# A minibinder against a Hymenobacter hydrolase domain

A loop tyrosine, offering a broad aromatic face among many charged side chains, was the most distinctive residue of this site. The target was a 3-keto-disaccharide hydrolase domain-containing protein from Hymenobacter, and the binder was a 71-residue miniprotein. All structures and changes in binding described here were computed, with none measured in a laboratory.

Target sequence: MKKNNLRQGILLAFAALSVAWQVPGLQESFEAVLVGKLPAEWSAVFGTWAVTTDGANKVLYQTAKSRGSQFNRVVADRSAFQNGSVAVRLKAMAGSEDRGGGLMWRYRDANNYYVVRANPLEKNVVAYKVQQGRRTDLPLVGRGKTYGLHAPMASNRWHTLKVTAQGNLFTVFWDGKQLYQVRDDAFTAAGKVGLWSKADSQTMFDDLAVTP

Starting binder: MSDEVIIPANVRVYKDGSDEPRYFRFRAKTTDPDIDDDDIRSKFVQYVNANEKRFARDYLESGYRIRIERR

Predicted complex (target, then binder):
């Protein structure tokens, strides 16, 4: 009879070392970027995106006059955002097919992301999902599919657009005021952030801020 | 080149809280025939804001729903 209990005194202690998962924030003012360039590790998915000057300030400017059905997009390739806030300043300079700009979050790829945009020709702020390449406006909590909501805005004026995310609940802010909330379950995982415009919209962006 | 097309649409506008629509015959002008119904809605709202200021104030500022039907 073999006694194999000699190793009975060896207790395997699993030290569960908790590594705090830190989703890094992002603050991009474009001030350290050469005119004519993008920030390092940003990718233009579609459209023409380059830093330019607006007075003494450096801004990101989308200048392509794309077709009416086309979305201009640029992505911060190293960003990751699941919950927290994403904010940007935008100034819509031109466009007749469309005019305005927006921000994207939980961006997986060019066909799968959330976007919220402001349009001074429509005078509204609209949240969409783009899922498998199909854009659908998100129904407002307590109001339904209203195609966003009206908000005061003007061409050639800086405005602030912000989204907060907590799980499947997104809250949209315009110029510091809460406009509405939407719920959606299409994209639950962390994804990238980016900037968006449509068609011939020529729009300046500044002060992208991602806060986990 | 500027190859504008016209997409004729019937537009129903419902004020928030009402099931009584206002009807419009709308001619969306675009250089891109591949625009979708959300784009036609966008052009209609742009037209209303520019040309129908009382309707814009009474319908679009207080909430609305729009249904597009291409002809």

The binder's first helix lay against that tyrosine, the target's Tyr147, while the loop preceding the helix met target residues Arg67 to Ser69. Each step made substitutions in the running best binder.

## The rim at the target's His150

E61K was predicted to be beneficial and became the running best. The binder's loop residue packed against the target's His150 as either glutamate or lysine, so that contact did not explain the gain. Elsewhere, binder Lys43 and Gln46 gained hydrogen bonds to the target's Glu97 backbone and Asp98, respectively, and binder Val45 reached Tyr147, suggesting a subtle reseating of the helix.

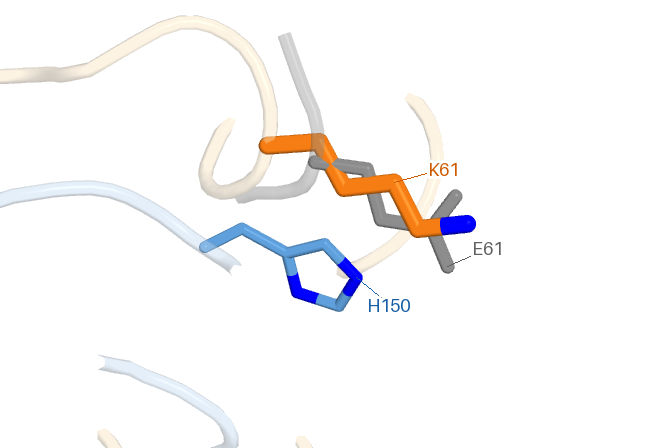
E61K beside the target's His150, with the old side chain gray, the new one orange and target residues blue. Dashes in these pictures mark polar contacts in a single prediction; the text counts only contacts that most of the models share.

## The first helix and the target's Glu122

D38S, S42P and K43E together came out far behind in the prediction, and no reliable binding arrangement emerged. Binder Ser42 had hydrogen-bonded to the target's Glu122, and Lys43 had formed a salt bridge with the target's Glu97. Proline can disrupt a helix, and glutamate would repel Glu97, but neither effect was isolated.

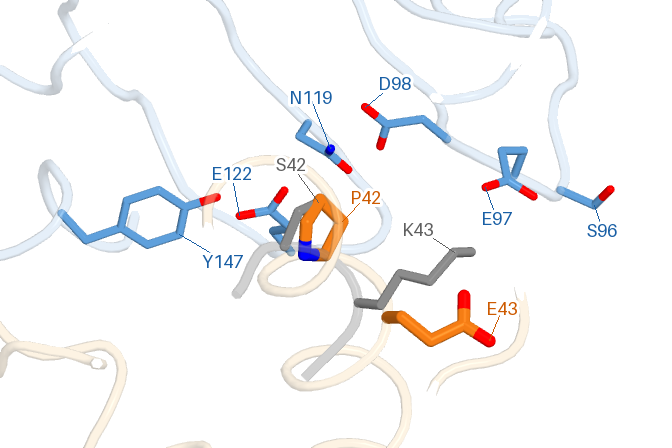
S42P and K43E, laid onto the earlier design's pose, near target Glu97, Glu122 and Tyr147.

N49L alone was far inferior by the score. The binder's Asn49 had hydrogen-bonded to the backbone of target Leu121 and Glu122, whereas leucine merely rested against Glu122 and Lys123. Two binder hydrogen bonds to the target's Glu97 backbone also disappeared. Exposed backbone needs polar partners, which probably explained why a hydrocarbon of similar size could not stand in for the amide.

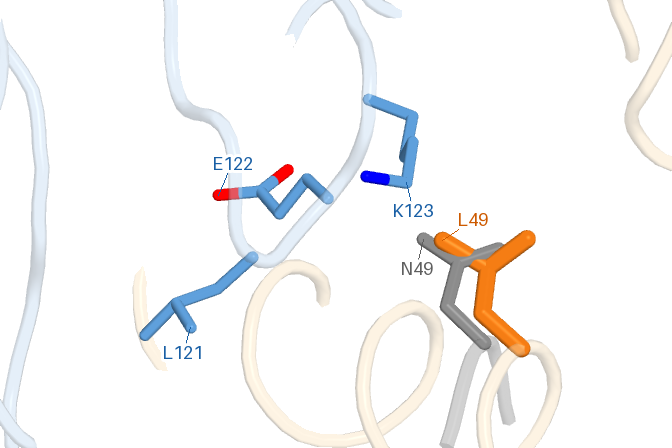
N49L beside target Leu121, Glu122 and Lys123.

Combining S42E, V45I and N49L was predicted to be severely damaging, and left the binder's placement uncertain. The new glutamate replaced a hydrogen-bond partner of the target's Glu122 with a like charge, and isoleucine added bulk where valine had packed on Glu122 and Tyr147. Since N49L had been costly alone, little could be concluded about its companions.

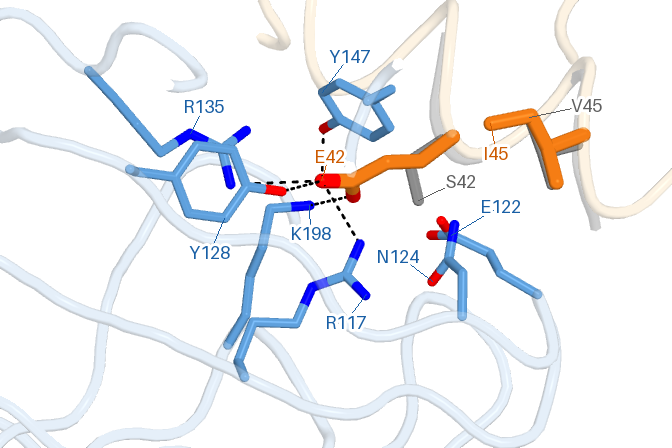
S42E and V45I near target Glu122, Tyr128 and Tyr147.

## The acidic loop and the target's Arg67

The prediction put D32Q, R41L and V45N, made together, far behind. Binder Asp32 had formed a salt bridge with the target's Arg67 and hydrogen bonds with Gly68 and Ser69, while glutamine only grazed that loop. On the binder's helix, Leu41 still packed on the target's Tyr147 but could not keep arginine's salt bridge to Asp137, and Asn45 lost contact with the tyrosine.

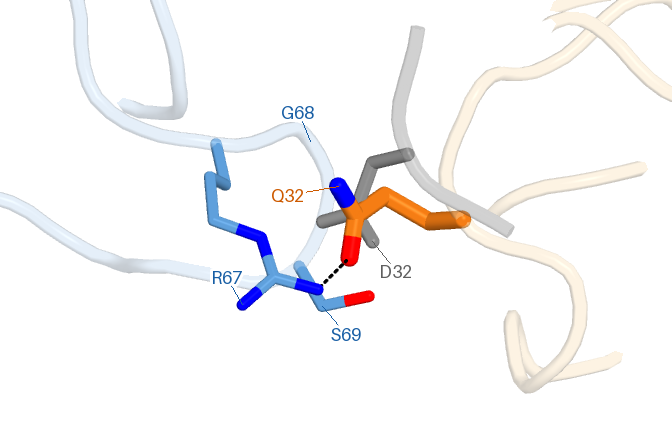
D32Q facing target Arg67, Gly68 and Ser69.

D32N by itself was predicted to be strongly deleterious. Asparagine nearly matches aspartate in shape, yet it kept neither the salt bridge nor the hydrogen bonds. The binder's Asp34 also lost the target's Arg67, and its Ile35 came away from Gly68 and Ser69. The charged carboxylate therefore appeared to hold the neighbouring loop residues in place as well.

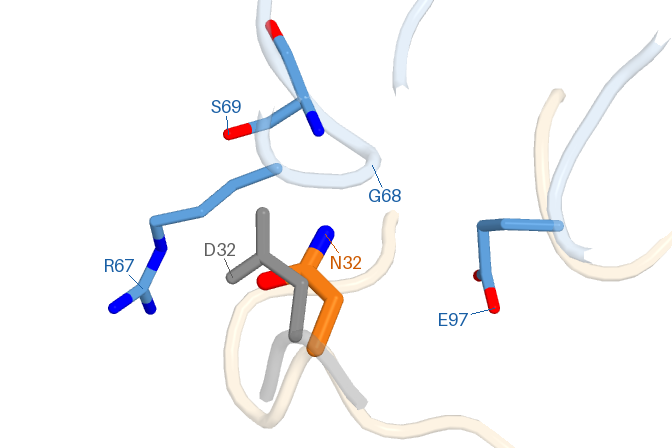
D32N with target Arg67, Gly68, Ser69 and Glu97.

## The helix and its flanking loops

I35H, D38Q and K61H were jointly inferior by the score. Binder Gln38 replaced a charge that had sat uncomfortably near the target's Asp137, hydrogen-bonding to that residue and packing on Tyr128 and Arg135. Binder His61 added a hydrogen bond to the target's His150. However, histidine at position 35 gave up isoleucine's packing on target Gly68 and Ser69, and binder Asn49 lost its bond to the Leu121 backbone. These losses may have outweighed the new bonds.

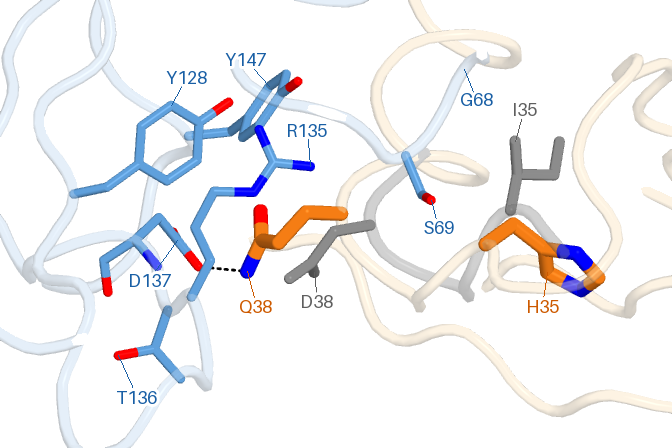
D38Q and I35H among target Gly68, Ser69, Tyr128, Arg135 and Asp137.

A step combining D39N, S42L and N49Q fell far behind in the prediction and yielded no dependable model of the complex. Binder Asp39 had bridged the target's Arg135 and Lys198, a task poorly suited to a neutral amide. Leucine removed the hydroxyl that had bonded to the target's Glu122, and glutamine lengthened a side chain that had already reached the target backbone. Any of these could have contributed.

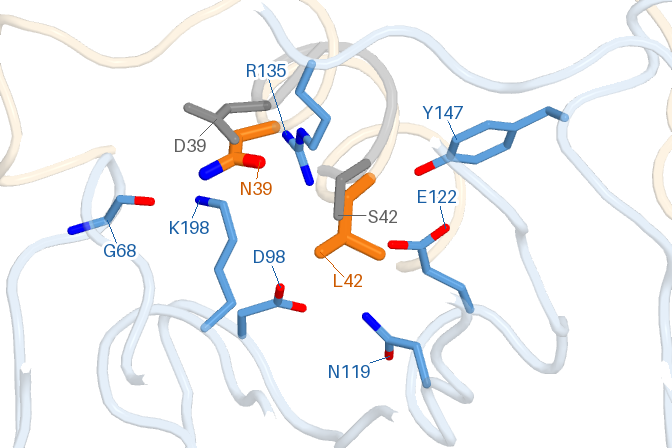
D39N and S42L, laid onto the earlier design's pose, near target Glu122, Arg135 and Lys198.

K43H, G63A and R65S were predicted to be neutral as a set and were not kept. Binder His43 leaned on the target's Glu97 without lysine's salt bridge, while binder Gln46 traded its bond to Asp98 for one to the Glu97 backbone. Positions 63 and 65 only brushed target Arg143 and Lys145, both before and after.

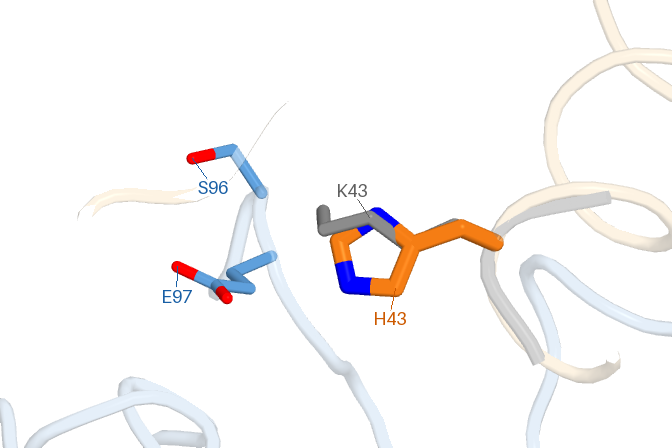
K43H beside target Ser96 and Glu97.

By the score, R65Q was greatly inferior. On the binder's third strand, arginine had scarcely reached the target's Lys145, whereas glutamine packed against Lys145 and Thr146. Binder Thr31 and Lys43 meanwhile lost their bonds to the target's Glu97 backbone. Closer contact at this edge may have shifted the binder, although the contacts did not clearly account for so large a drop.

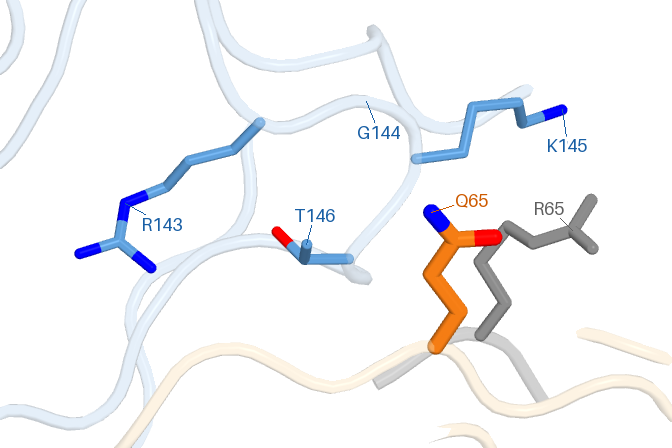
R65Q along the target loop from Arg143 to Thr146.

D16E, S42T and K43V together were predicted to be highly damaging, with no trustworthy placement on the target. Binder Asp16 had only skimmed the target's Arg143 in the running best, making the helix substitutions likelier causes. Valine could not pair with the target's Glu97, and although threonine retained a hydroxyl for Glu122, both new residues branch close to the backbone, which helices tend to disfavor.

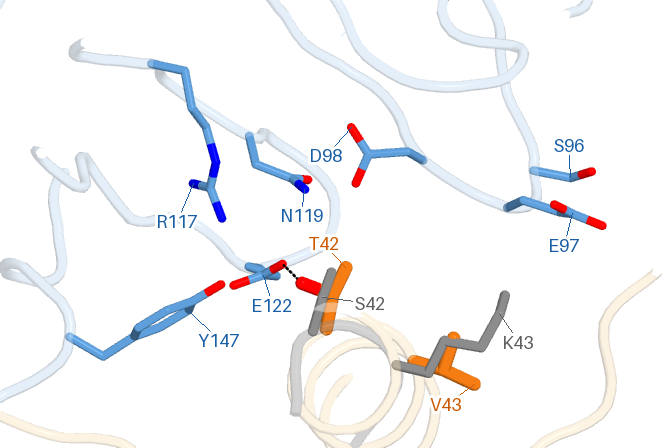
S42T and K43V near target Glu97, Asp98 and Glu122.

I35V, D36P and S62D also came out far behind in the prediction, again without a convincing complex. Valine shortened the binder side chain that had packed on target Gly68 and Ser69, and proline constrained the backbone just before the helix. The backbone of binder Ser62 had bonded to the target's Arg143. The separate effects remained unresolved.

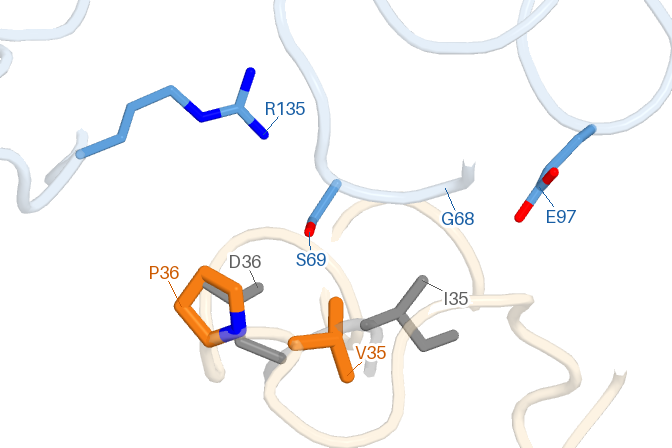
I35V and D36P near target Gly68, Ser69 and Arg135.

Together, R41E, Q46G and Y64I were predicted to be markedly deleterious. Glutamate gave up binder Arg41's salt bridge to the target's Asp137 and most of its packing on Tyr147. Glycine removed Gln46's bond to the target's Asp98 and its packing on Leu121, and may also have loosened the helix. Binder position 64 made only glancing contact with either side chain.

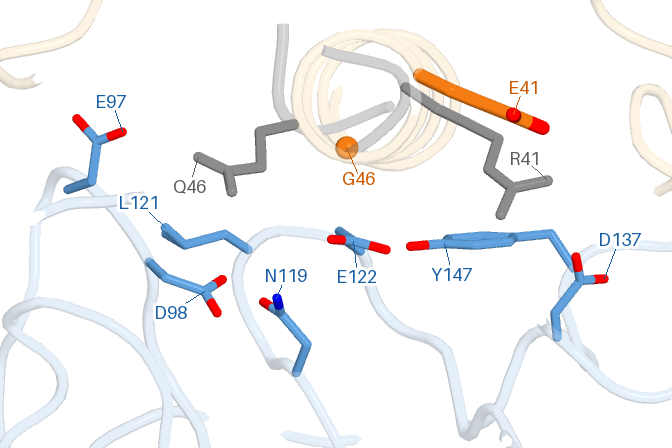
Q46G and R41E with target Asp98, Leu121, Asp137 and Tyr147.

K43H, now made alone, came out behind in the prediction. Histidine hydrogen-bonded to the target's Glu97 and packed against it, but the salt bridge was gone, as were the bonds from binder Thr31 to Glu97 and from Gln46 to Asp98. A mostly uncharged ring seemed a poorer partner than lysine. The earlier neutral result suggested compensation by G63A or R65S, which their faint contacts did not explain.

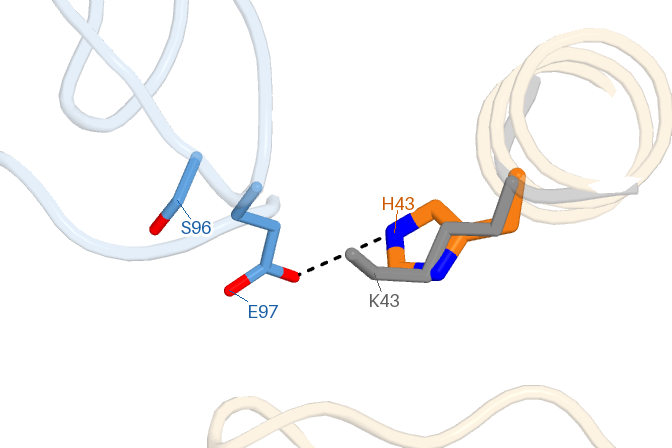
The single substitution K43H beside target Ser96 and Glu97.

## The surface around the target's Tyr147 and Arg143

D38W, S62W and Y64Q were predicted to be advantageous, and all three entered the running best. Where binder Asp38 had faced the like charge of the target's Asp137, tryptophan packed against Val126, Tyr128, Arg135 and Tyr147. A large aromatic ring suits such a patch of tyrosines and aliphatic carbon. Binder Trp62 and Gln64 made only light contact, so D38W was the likeliest source of the gain, although it was never tested alone.

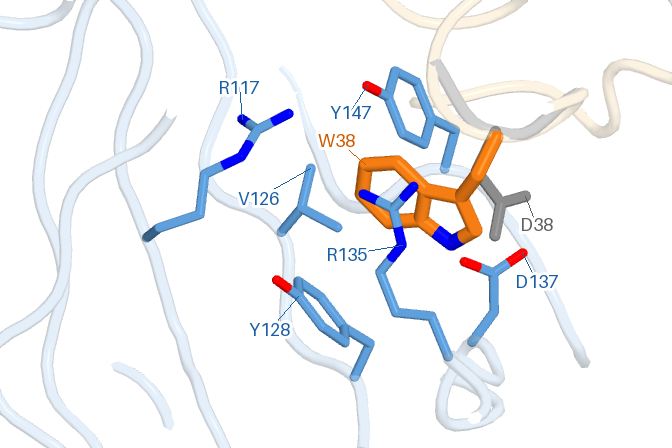
D38W among target Val126, Tyr128, Arg135, Asp137 and Tyr147.

F24M, D58N and W62S were tolerated in the prediction, with no clear change, and were not carried forward. Binder positions 24 and 58 had no consistent target contact, and serine, like tryptophan, only brushed the target's Arg143 and Leu149. This suggested that Trp62 had contributed little.

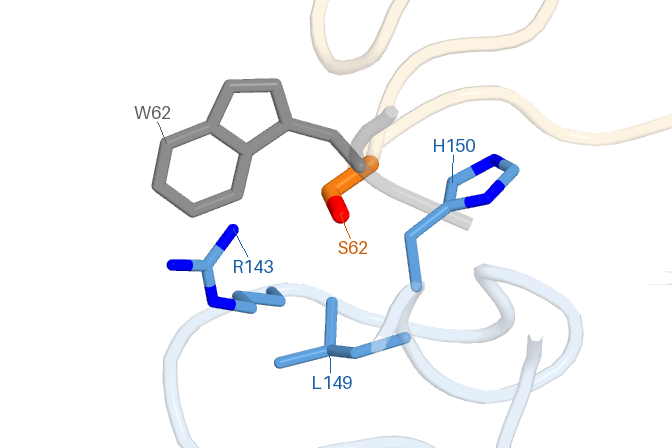
W62S near target Arg143, Leu149 and His150.

## The interface as a whole

The best design carried D38W, E61K, S62W and Y64Q. It was superior to the starting binder by the score, and its interface was modelled with confidence.

Final binder: MSDEVIIPANVRVYKDGSDEPRYFRFRAKTTDPDIDDWDIRSKFVQYVNANEKRFARDYLKWGQRIRIERR

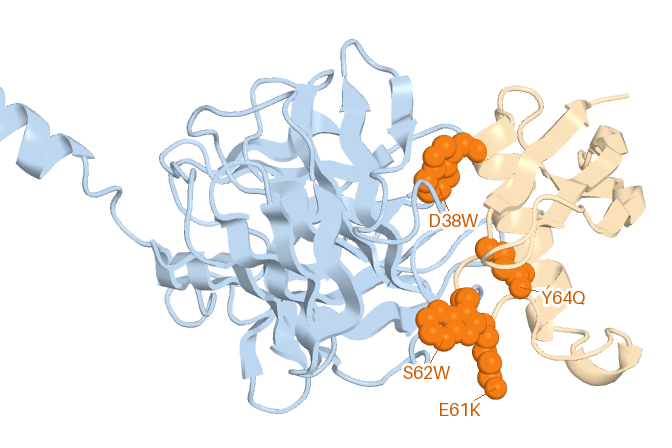
The final complex, with the target pale blue, the binder pale orange and side chains that differ from the start shown as orange spheres.

The predictions favored a binder whose charges complemented the target's. Single substitutions gave the clearest support for Asp32 against the target's Arg67 to Ser69, Lys43 against Glu97, and Asn49 against the backbone of Leu121 and Glu122. At the rim, they also favored the binder's Lys61 over glutamate and Arg65 over glutamine, for less evident reasons.

Grouped substitutions and modelled contacts pointed, less firmly, to a large aromatic residue at binder position 38, beside the target's Tyr128 and Tyr147. They also supported an acid at 39 for the target's Arg135 and Lys198, arginine at 41 for Asp137, a small hydroxyl at 42 for Glu122, and glutamine at 46 for Asp98. Nonpolar packing came from the binder's Ile35 and Val45.

The predictions argued against neutralizing the binder's Asp32 or replacing its Asn49 with a hydrophobic residue. More tentatively, they disfavored acids facing the target's Glu97, Glu122 or Asp137, and proline or glycine in the contacting helix.